# Side-chain preferences of a minibinder against the ATP synthase epsilon chain

A protein surface built mainly from β-strands poses a mixed chemical problem: a partner must cover exposed aliphatic side chains while accommodating the charged and polar groups among them. The site considered here, on the ATP synthase epsilon chain of Acinetobacter baumannii, is such a surface, with valines and leucines lying beside carboxylates and hydroxyls. Its partner is a helical minibinder of 79 residues.

Target sequence: MATMQCDVVSVKESIYSGAVTMLIAKGAGGELGILPGHAPLVTLLQPGPIRVLLENGTEEIVYVSGGVLEVQPHVVTVLADTAIRADNLDEAAILEARKNAEQLLANQKSDLDSAAALAALAETAAQLETIRKIKNRAQ

Starting binder sequence: SEVKLNDKELSFLRQAFVLSQEILRNPEKSEYYIKKMEELIKEIEEEYGITENSESEDPKAKVMQALIRVLMSAIRMFR

Modelled complex:
């Protein structure tokens, strides 16, 4: 089975490095599926799950807050500000962050605080989407 | 598996991330961003003694090489 080297690097730490048979990510124009031998490509990633398929048939899922996907025929690289393995996402903490952002908006702030709260809501929604992909596949 | 980066290495990572996003978001300014990317690549290559195609088993060098790879790929796309 053909493989490619996959590196997921966040601003804070390196998260994943290994051989994969496929990478699936949310690109700016929609979902992308990258196989070994894919033509060179550099594109923006939307916040959400990155799914990598391993040679043994298992799948790893990593949340990214957005970033850049770089593709060469034998190497794929993801640069992200925040990258967290989906197994390490803390659903209780994410729901708390969502609740706090919703409360901030409900207190009728109409300035930069509202923009920060909306950004937090979008990020927690993408993180919850990533958690749901693990739970739905396991059931 | 785990790689600890010092402040300079984190600065390289942040610059590579920002430049790569900005050229994609602002392709009409690509000539400006290519110049900045070339400067960053040269700085990384001098600091680590590596190129896009270098062979190294050092985990830090591998991360820095990945940054060079992403920057060069972006330059090639927009030239």
């Amino acid at each position: 089975m053909a493989t490619m080297q996959c590196d997921v690097v966040s601003v804070k730490e390196s998260i994943y490095s290994g051989a994969v048979t496929m990478l699936i990510a949310k690109g700016a124009g929609g979902e992308l599926g990258i196989l070994p031998g894919h033509a060179p490509l550099v594109t923006l990633l939307q916040p959400g799950p990155i799914r990598v398929l391993l040679e043994n048939g298992t799948e790893e899922i990593v949340y990214v807050s957005g970033g850049v996907l770089e593709v060469q025929p034998h190497v794929v690289t993801v640069l992200a500000d925040t990258a967290i393995r989906a197994d390490n996402l803390d659903e209780a903490a994410i729901l708390e962050a969502r609740k706090n952002a919703e409360q901030l908006l409900a207190n009728q702030k109409s300035d930069l605080d509202s923009a920060a709260a909306l950004a937090a809501l979008a990020e927690t929604a993408a993180q919850l989407e990533t958690i749901r992909k693990i739970k739905n596949r396991a059931q | 598996s785990e790689v600890k980066l010092n402040d300079k290495e984190l600065s390289f990572l942040r610059q590579a991330f920002v430049l790569s996003q900005e050229i994609l978001r602002n392709p009409e300014k690509s000539e400006y961003y290519i110049k900045k990317m070339e400067e960053l690549i040269k700085e990384i290559e001098e600091e680590y003694g590596i190129t896009e195609n270098s062979e190294s088993e050092d985990p830090k060098a591998k991360v820095m090489q990945a940054l060079i790879r992403v920057l060069m790929s972006a330059i090639r796309m927009f030239r």

All structures and effects described here come from computation, and none has been measured experimentally. Each round applies one or two swaps to the best design so far and is judged against it. Swaps always concern the binder, and target residues are identified as such.

## The helical face and the N-terminal loop

The starting binder meets the target through helices 1 and 3, and the first round alters both with F17->Y and A66->Y. Binder F17 rests against target V11, L79, A80 and D81, while A66 only grazes target T77. The modelled interface deteriorates. The binder adopts a different pose, in which Y17 hydrogen-bonds to target D7 and Y66 to the backbone of target G66 and D81. The added bulk and polarity may be incompatible with the original arrangement, although neither tyrosine can be blamed alone.

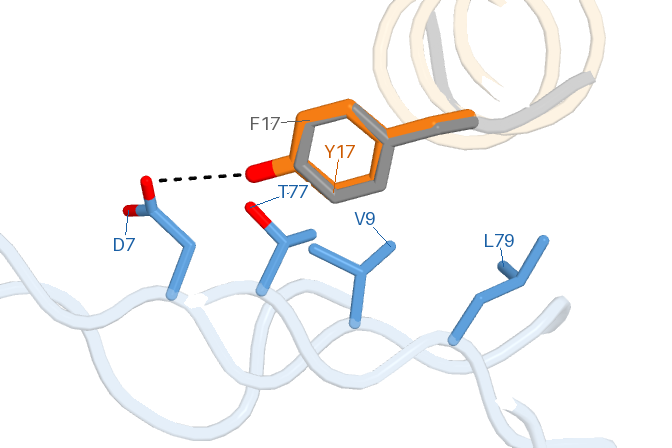
F17->Y near target D7, V9, T77 and L79, with the old binder laid onto the new pose, the old side chain gray, the new one orange and target residues blue. Here and below, any dashes link polar atoms that lie close in one sampled model; the text goes by what most predictions agree on, which may be fewer bonds.

The next swap, E2->N, replaces a loop glutamate that has no persistent contact with the target. It is predicted to be beneficial and is carried forward. The asparagine shows no stable contact in this comparison either, so direct interactions do not explain the gain.

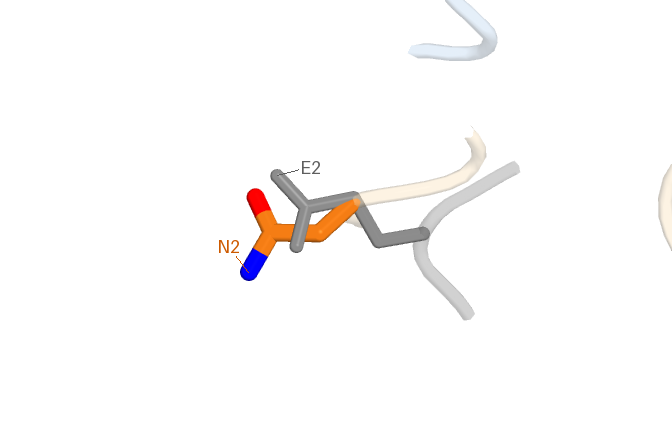
E2->N, with no target residue close enough to be drawn.

## The polar patch around target D7

On helix 3, binder R69 forms a salt bridge with target D7, hydrogen-bonds to target T77 and lies against target V75. With R69->I, the modelled interface deteriorates sharply, and the binder can no longer be placed reliably. Isoleucine offers neither a charge nor a side-chain hydrogen-bond donor, which probably accounts for the loss.

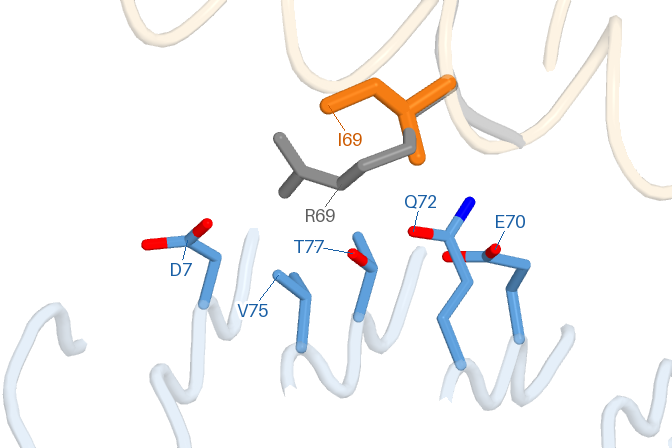
R69->I near target D7, V75 and T77, with the variant laid onto the earlier design's pose.

R69->N puts a small polar amide in place of the same arginine. This swap is predicted to be strongly deleterious, and the pose is again uncertain. Polarity alone appears insufficient, presumably because asparagine lacks the reach and charge to pair with target D7.

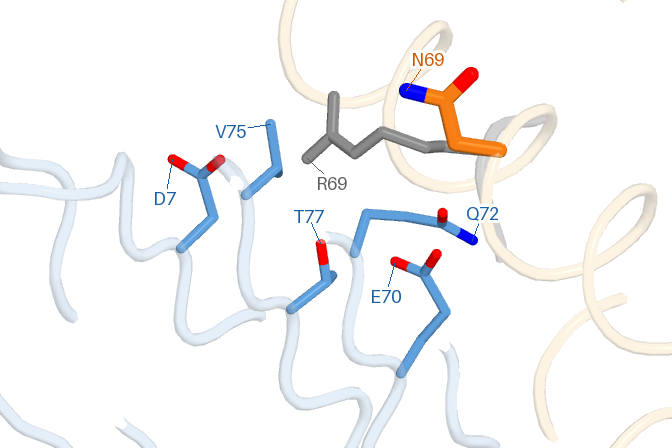
R69->N with target D7, E70, Q72, V75 and T77.

## Helix 1 and the margins of the site

L10->V shortens a helix 1 side chain that leans on target K12. The modelled interface improves, and valine is retained. V10 only skims target V11 and K12, and binder L13 loses its contact with target S10. These lighter contacts do not account for the gain, though a smaller residue may let the helix settle more easily beside the target loop.

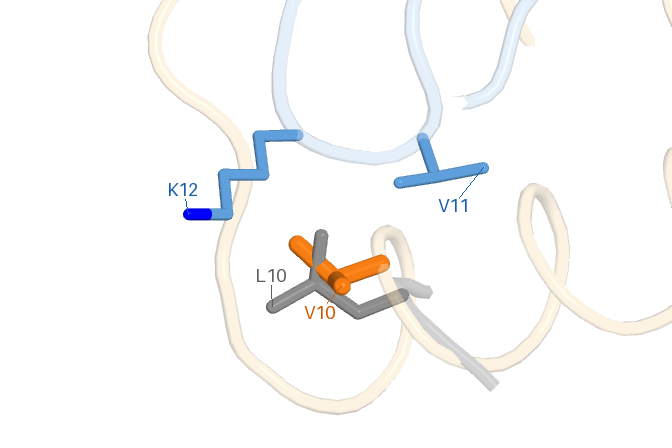
L10->V beside target V11 and K12.

The following round combines L24->Y with R69->S. Binder L24 covers target V42, T43, L44 and V68, while R69 engages target D7, V75 and T77. The pair is predicted to be highly deleterious, and no dependable pose emerges. Given the earlier rounds, losing arginine could suffice, so little can be inferred about tyrosine at position 24.

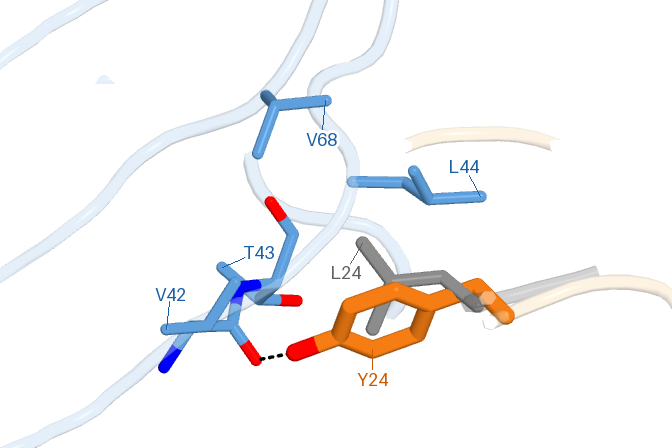
L24->Y with target V42, T43, L44 and V68.

R25->M removes the charge from a residue that just brushes target L44. The swap is predicted to be neutral and is not adopted. Methionine makes the same marginal contact, suggesting that this position is too peripheral for added hydrophobicity to matter.

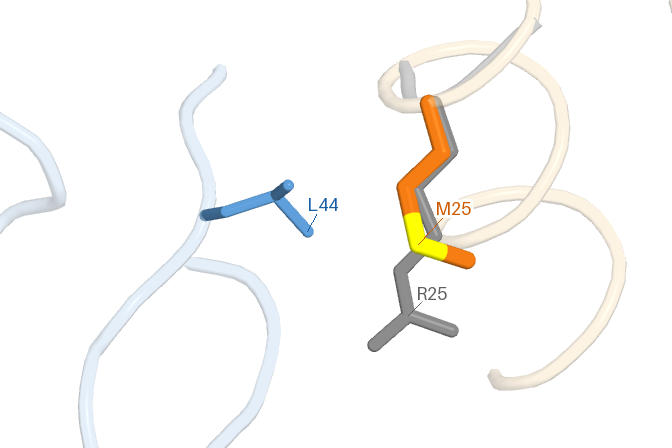
R25->M beside target L44.

S1->A and A66->T together alter residues in glancing contact, the former with target S14 and the latter with target D7 and T77. Here the modelled interface deteriorates. A1 remains marginal, whereas T66 now sits against target T77. A branched residue might crowd the region used by binder R69, but the effects of the two swaps cannot be separated.

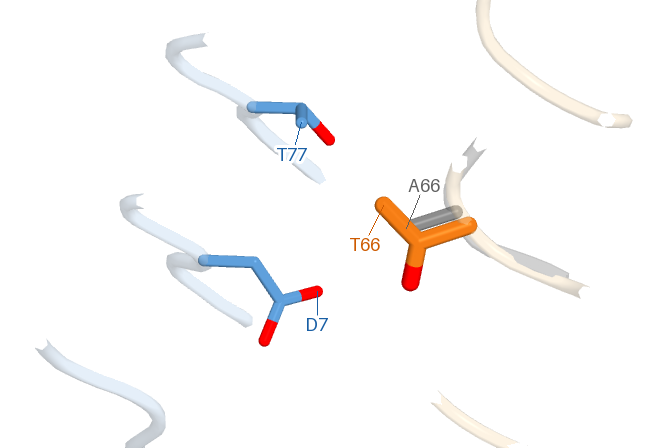
A66->T with target D7 and T77.

## The target strands and their connecting loop

L13->M is next paired with R69->F. Binder L13 lies on target V9 and V11, and R69 supplies the polar links to target D7 and T77. The modelled interface deteriorates markedly. M13 preserves the leucine's contacts, and F69 lies against target E70, Q72 and V75, but the arginine's polar links vanish and binder F17 loses target V11. The missing arginine is the likelier cause, with aromatic packing apparently a poor substitute.

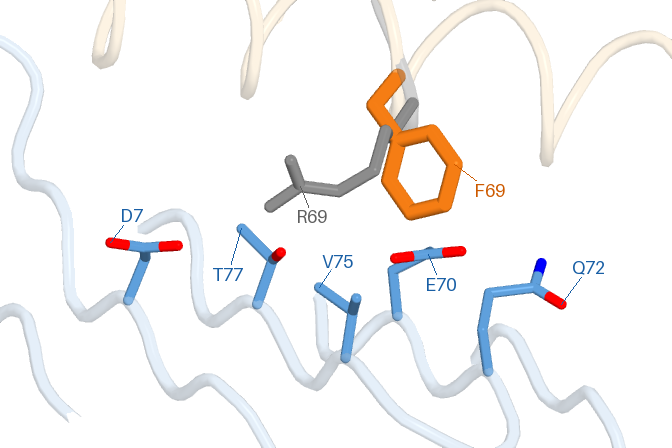
R69->F among target D7, E70, Q72, V75 and T77.

N2->I revisits the N-terminal loop, where the asparagine of the best design so far now hydrogen-bonds to target E13. The predicted effect is strongly deleterious. Isoleucine makes only slight contact with target E13 and S14, although binder L13 regains target S10. A neutral amide plausibly suits this position because it can donate a hydrogen bond to a carboxylate that isoleucine cannot satisfy and the original glutamate would repel.

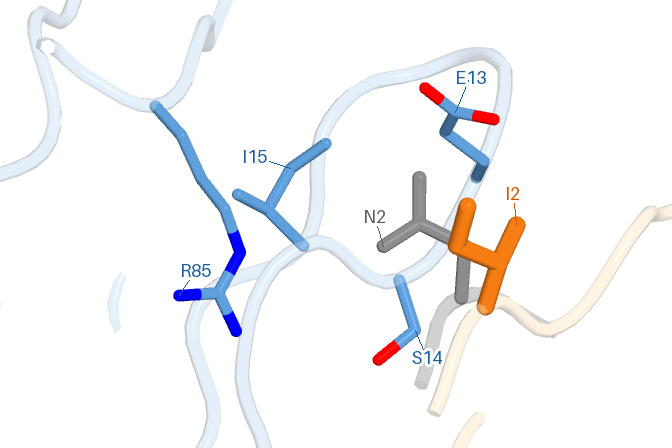
N2->I with target E13, S14, I15 and R85.

Binder V70 nestles among target E70, T77 and L79, and V70->I enlarges it by one methylene group. The modelled interface deteriorates severely. Isoleucine touches the same residues, while binder R14 loses contact with target V11. The contacts hardly explain so large an effect, though extra volume in a tight space could displace the helices.

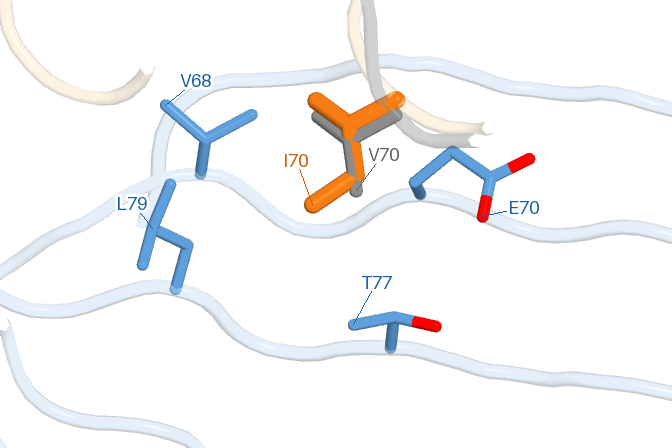
V70->I with target V68, E70, T77 and L79.

## The hydrophobic surface from target L44 to V11

S20->A and Q21->K change adjacent helix 1 residues, which contact target V68 and L44 respectively. Together they are predicted to be deleterious. Both contacts survive, and binder L13 and F17 even gain contacts with target S10 and V68 respectively. The cause is therefore unclear; the lost hydroxyl and the new charge beside a leucine are both candidates.

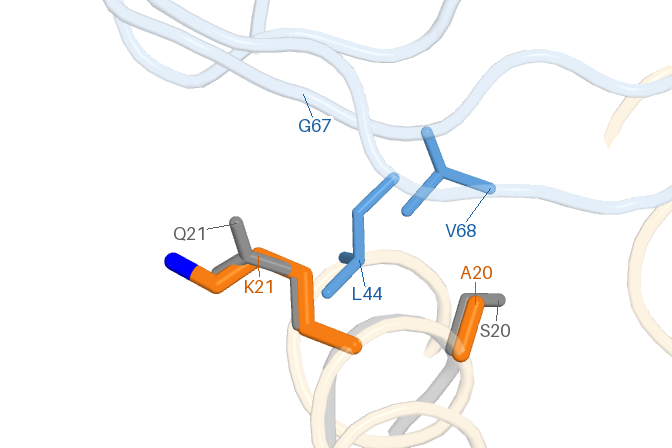
S20->A and Q21->K with target L44, G67 and V68.

L24->I moves the branch point of the side chain covering target V42, T43, L44 and V68. The modelled interface is essentially unchanged in quality, and leucine stays. Isoleucine no longer reaches target V68 but holds the rest of the patch, which seems to tolerate either aliphatic shape.

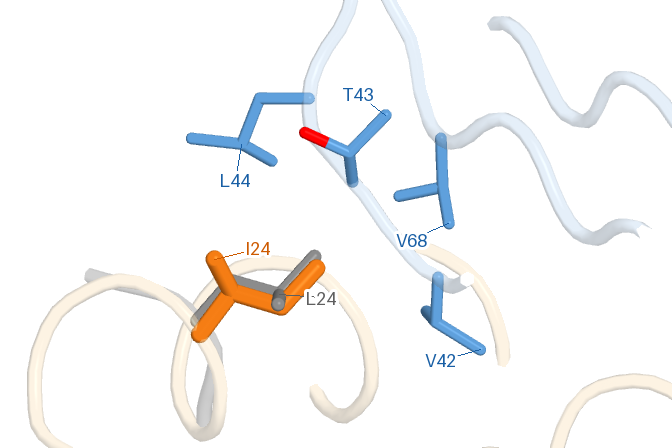
L24->I against target V42, T43, L44 and V68.

Another round joins L13->F, at the contact with target V9 and V11, to R25->M, at the fringe of target L44. The combination is predicted to be neutral and is set aside. F13 additionally reaches target S10, L79 and A80, while M25 stays peripheral. Binder L5 gains a backbone hydrogen bond with target K12, and F17 exchanges target V11 for V68. Since R25->M was neutral alone, phenylalanine probably adds little, perhaps because it competes with F17 for the same surface.

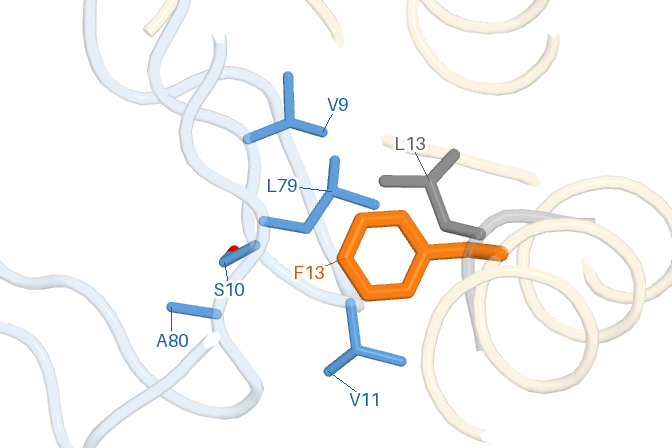
L13->F with target V9, S10, V11, L79 and A80.

## The centre of the site, around target T77 and L79

R69->H substitutes an imidazole for the guanidinium that engages target D7 and T77. The modelled interface deteriorates greatly. Histidine keeps none of the arginine's contacts and merely grazes target E70. Being shorter and mostly uncharged at neutral pH, it probably shares the deficiency of the other replacements at this position.

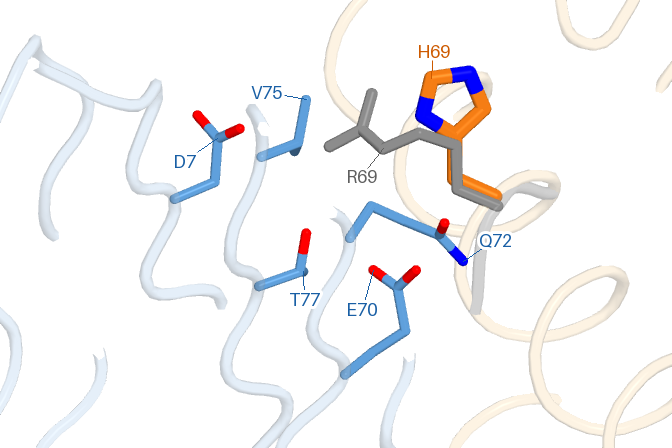
R69->H with target D7, E70, Q72, V75 and T77.

A16->K introduces a long, charged side chain where alanine lightly touches target L79. This is predicted to be strongly deleterious. Lysine finds no lasting partner, and contacts shift across the interface: binder S20, R69 and V70 lose their packing against target V68, V75 and E70 respectively, while binder V10, F17 and V63 gain contacts. The pattern suggests that accommodating lysine disturbs the seating of both helices.

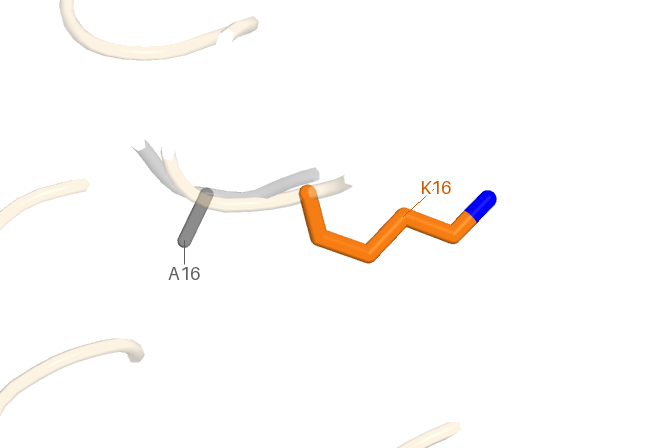
A16->K with the old binder laid onto the new pose and no target residue close enough to be drawn.

L13->A and F17->L reduce two side chains a helical turn apart. L13 contacts target V9 and V11, and F17 contacts target V11, L79, A80 and D81. The modelled interface improves, and both swaps are kept. A13 retains target V11, while L17 fits against target G67, L79, A80 and D81. Binder V10 closes onto target V11 and L5 forms a backbone hydrogen bond with target K12, although V70 loses target L79. A slimmer helical face may seat more comfortably, but neither swap can be credited individually.

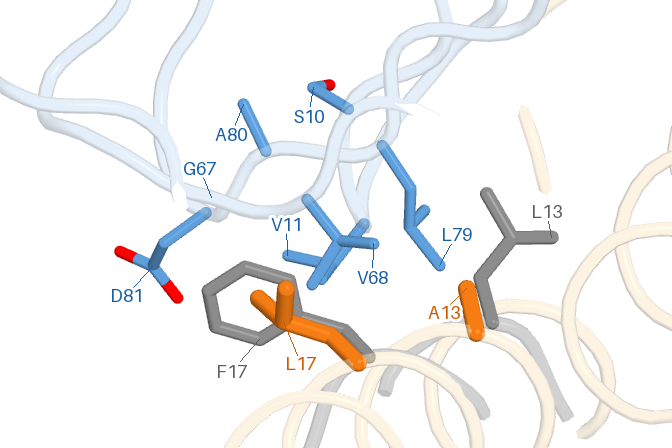
L13->A and F17->L with target V11, G67, L79, A80 and D81.

A16->M and L17->M then place methionines at the slight contact with target L79 and on the patch formed by target G67, L79, A80 and D81. The pair is predicted to be deleterious. M16 gains no substantial contact, and M17 picks up target V11 while giving up G67 and A80. Either unproductive bulk at position 16 or a poorer fit at position 17 could be responsible.

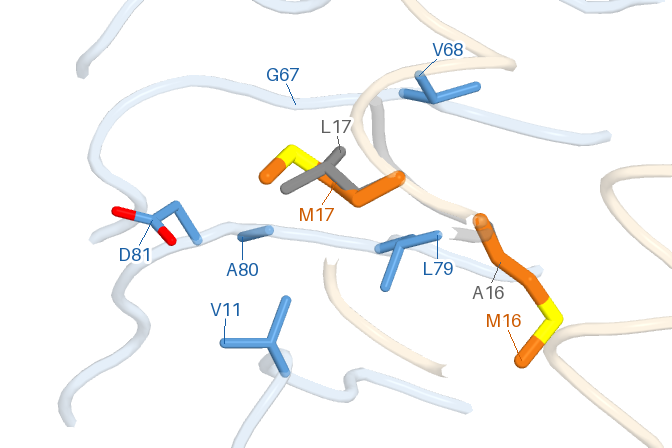
A16->M and L17->M with target V11, G67, L79, A80 and D81.

## The interface as a whole

The best design overall carries E2->N, L10->V, L13->A and F17->L. Its modelled interface is much improved over the start and is predicted with confidence.

Final binder sequence: SNVKLNDKEVSFARQALVLSQEILRNPEKSEYYIKKMEELIKEIEEEYGITENSESEDPKAKVMQALIRVLMSAIRMFR

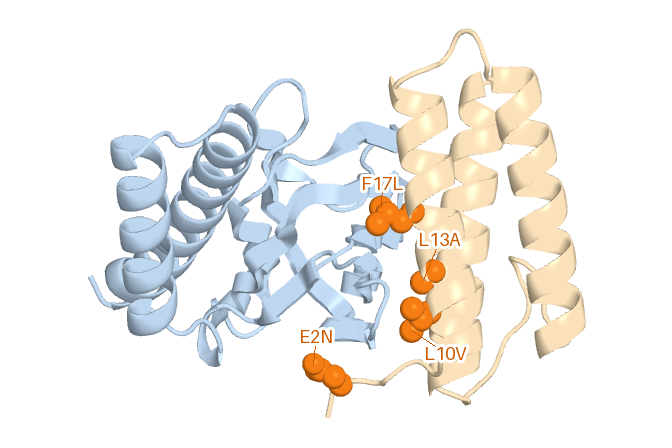
The whole final complex, with the target pale blue, the binder pale orange and the side chains that differ from the start as orange spheres.

The predictions most consistently favor arginine at binder position 69, which in the final model forms salt bridges with target D7 and E70 and a hydrogen bond with target T77. Every variant lacking it fares far worse. Beside it, position 70 favors valine over the larger isoleucine. Binder S73 hydrogen-bonds to target E70 and Q72, and binder L67 and M77 add hydrophobic contacts, though these positions were not varied.

On helix 1, the predictions favor compact aliphatic residues: valine at 10, alanine at 13 together with leucine at 17, and leucine or isoleucine at 24 over target V42 to L44. Alanine at 16 and the S20 and Q21 pair are preferred to the alternatives tried, while the unvaried R14 pairs with target D81. In the N-terminal loop, asparagine at 2 is favored opposite target E13, alongside a salt bridge from binder K4 and backbone hydrogen bonds from binder V3 and L5.

The choices predicted to be unfavorable include lysine at 16, an acidic or aliphatic residue at 2, and paired tyrosines at 17 and 66. Overall, the models of this target favor modestly sized hydrophobic side chains over its exposed valines and leucines, with cationic or hydrogen-bonding partners placed at its carboxylates.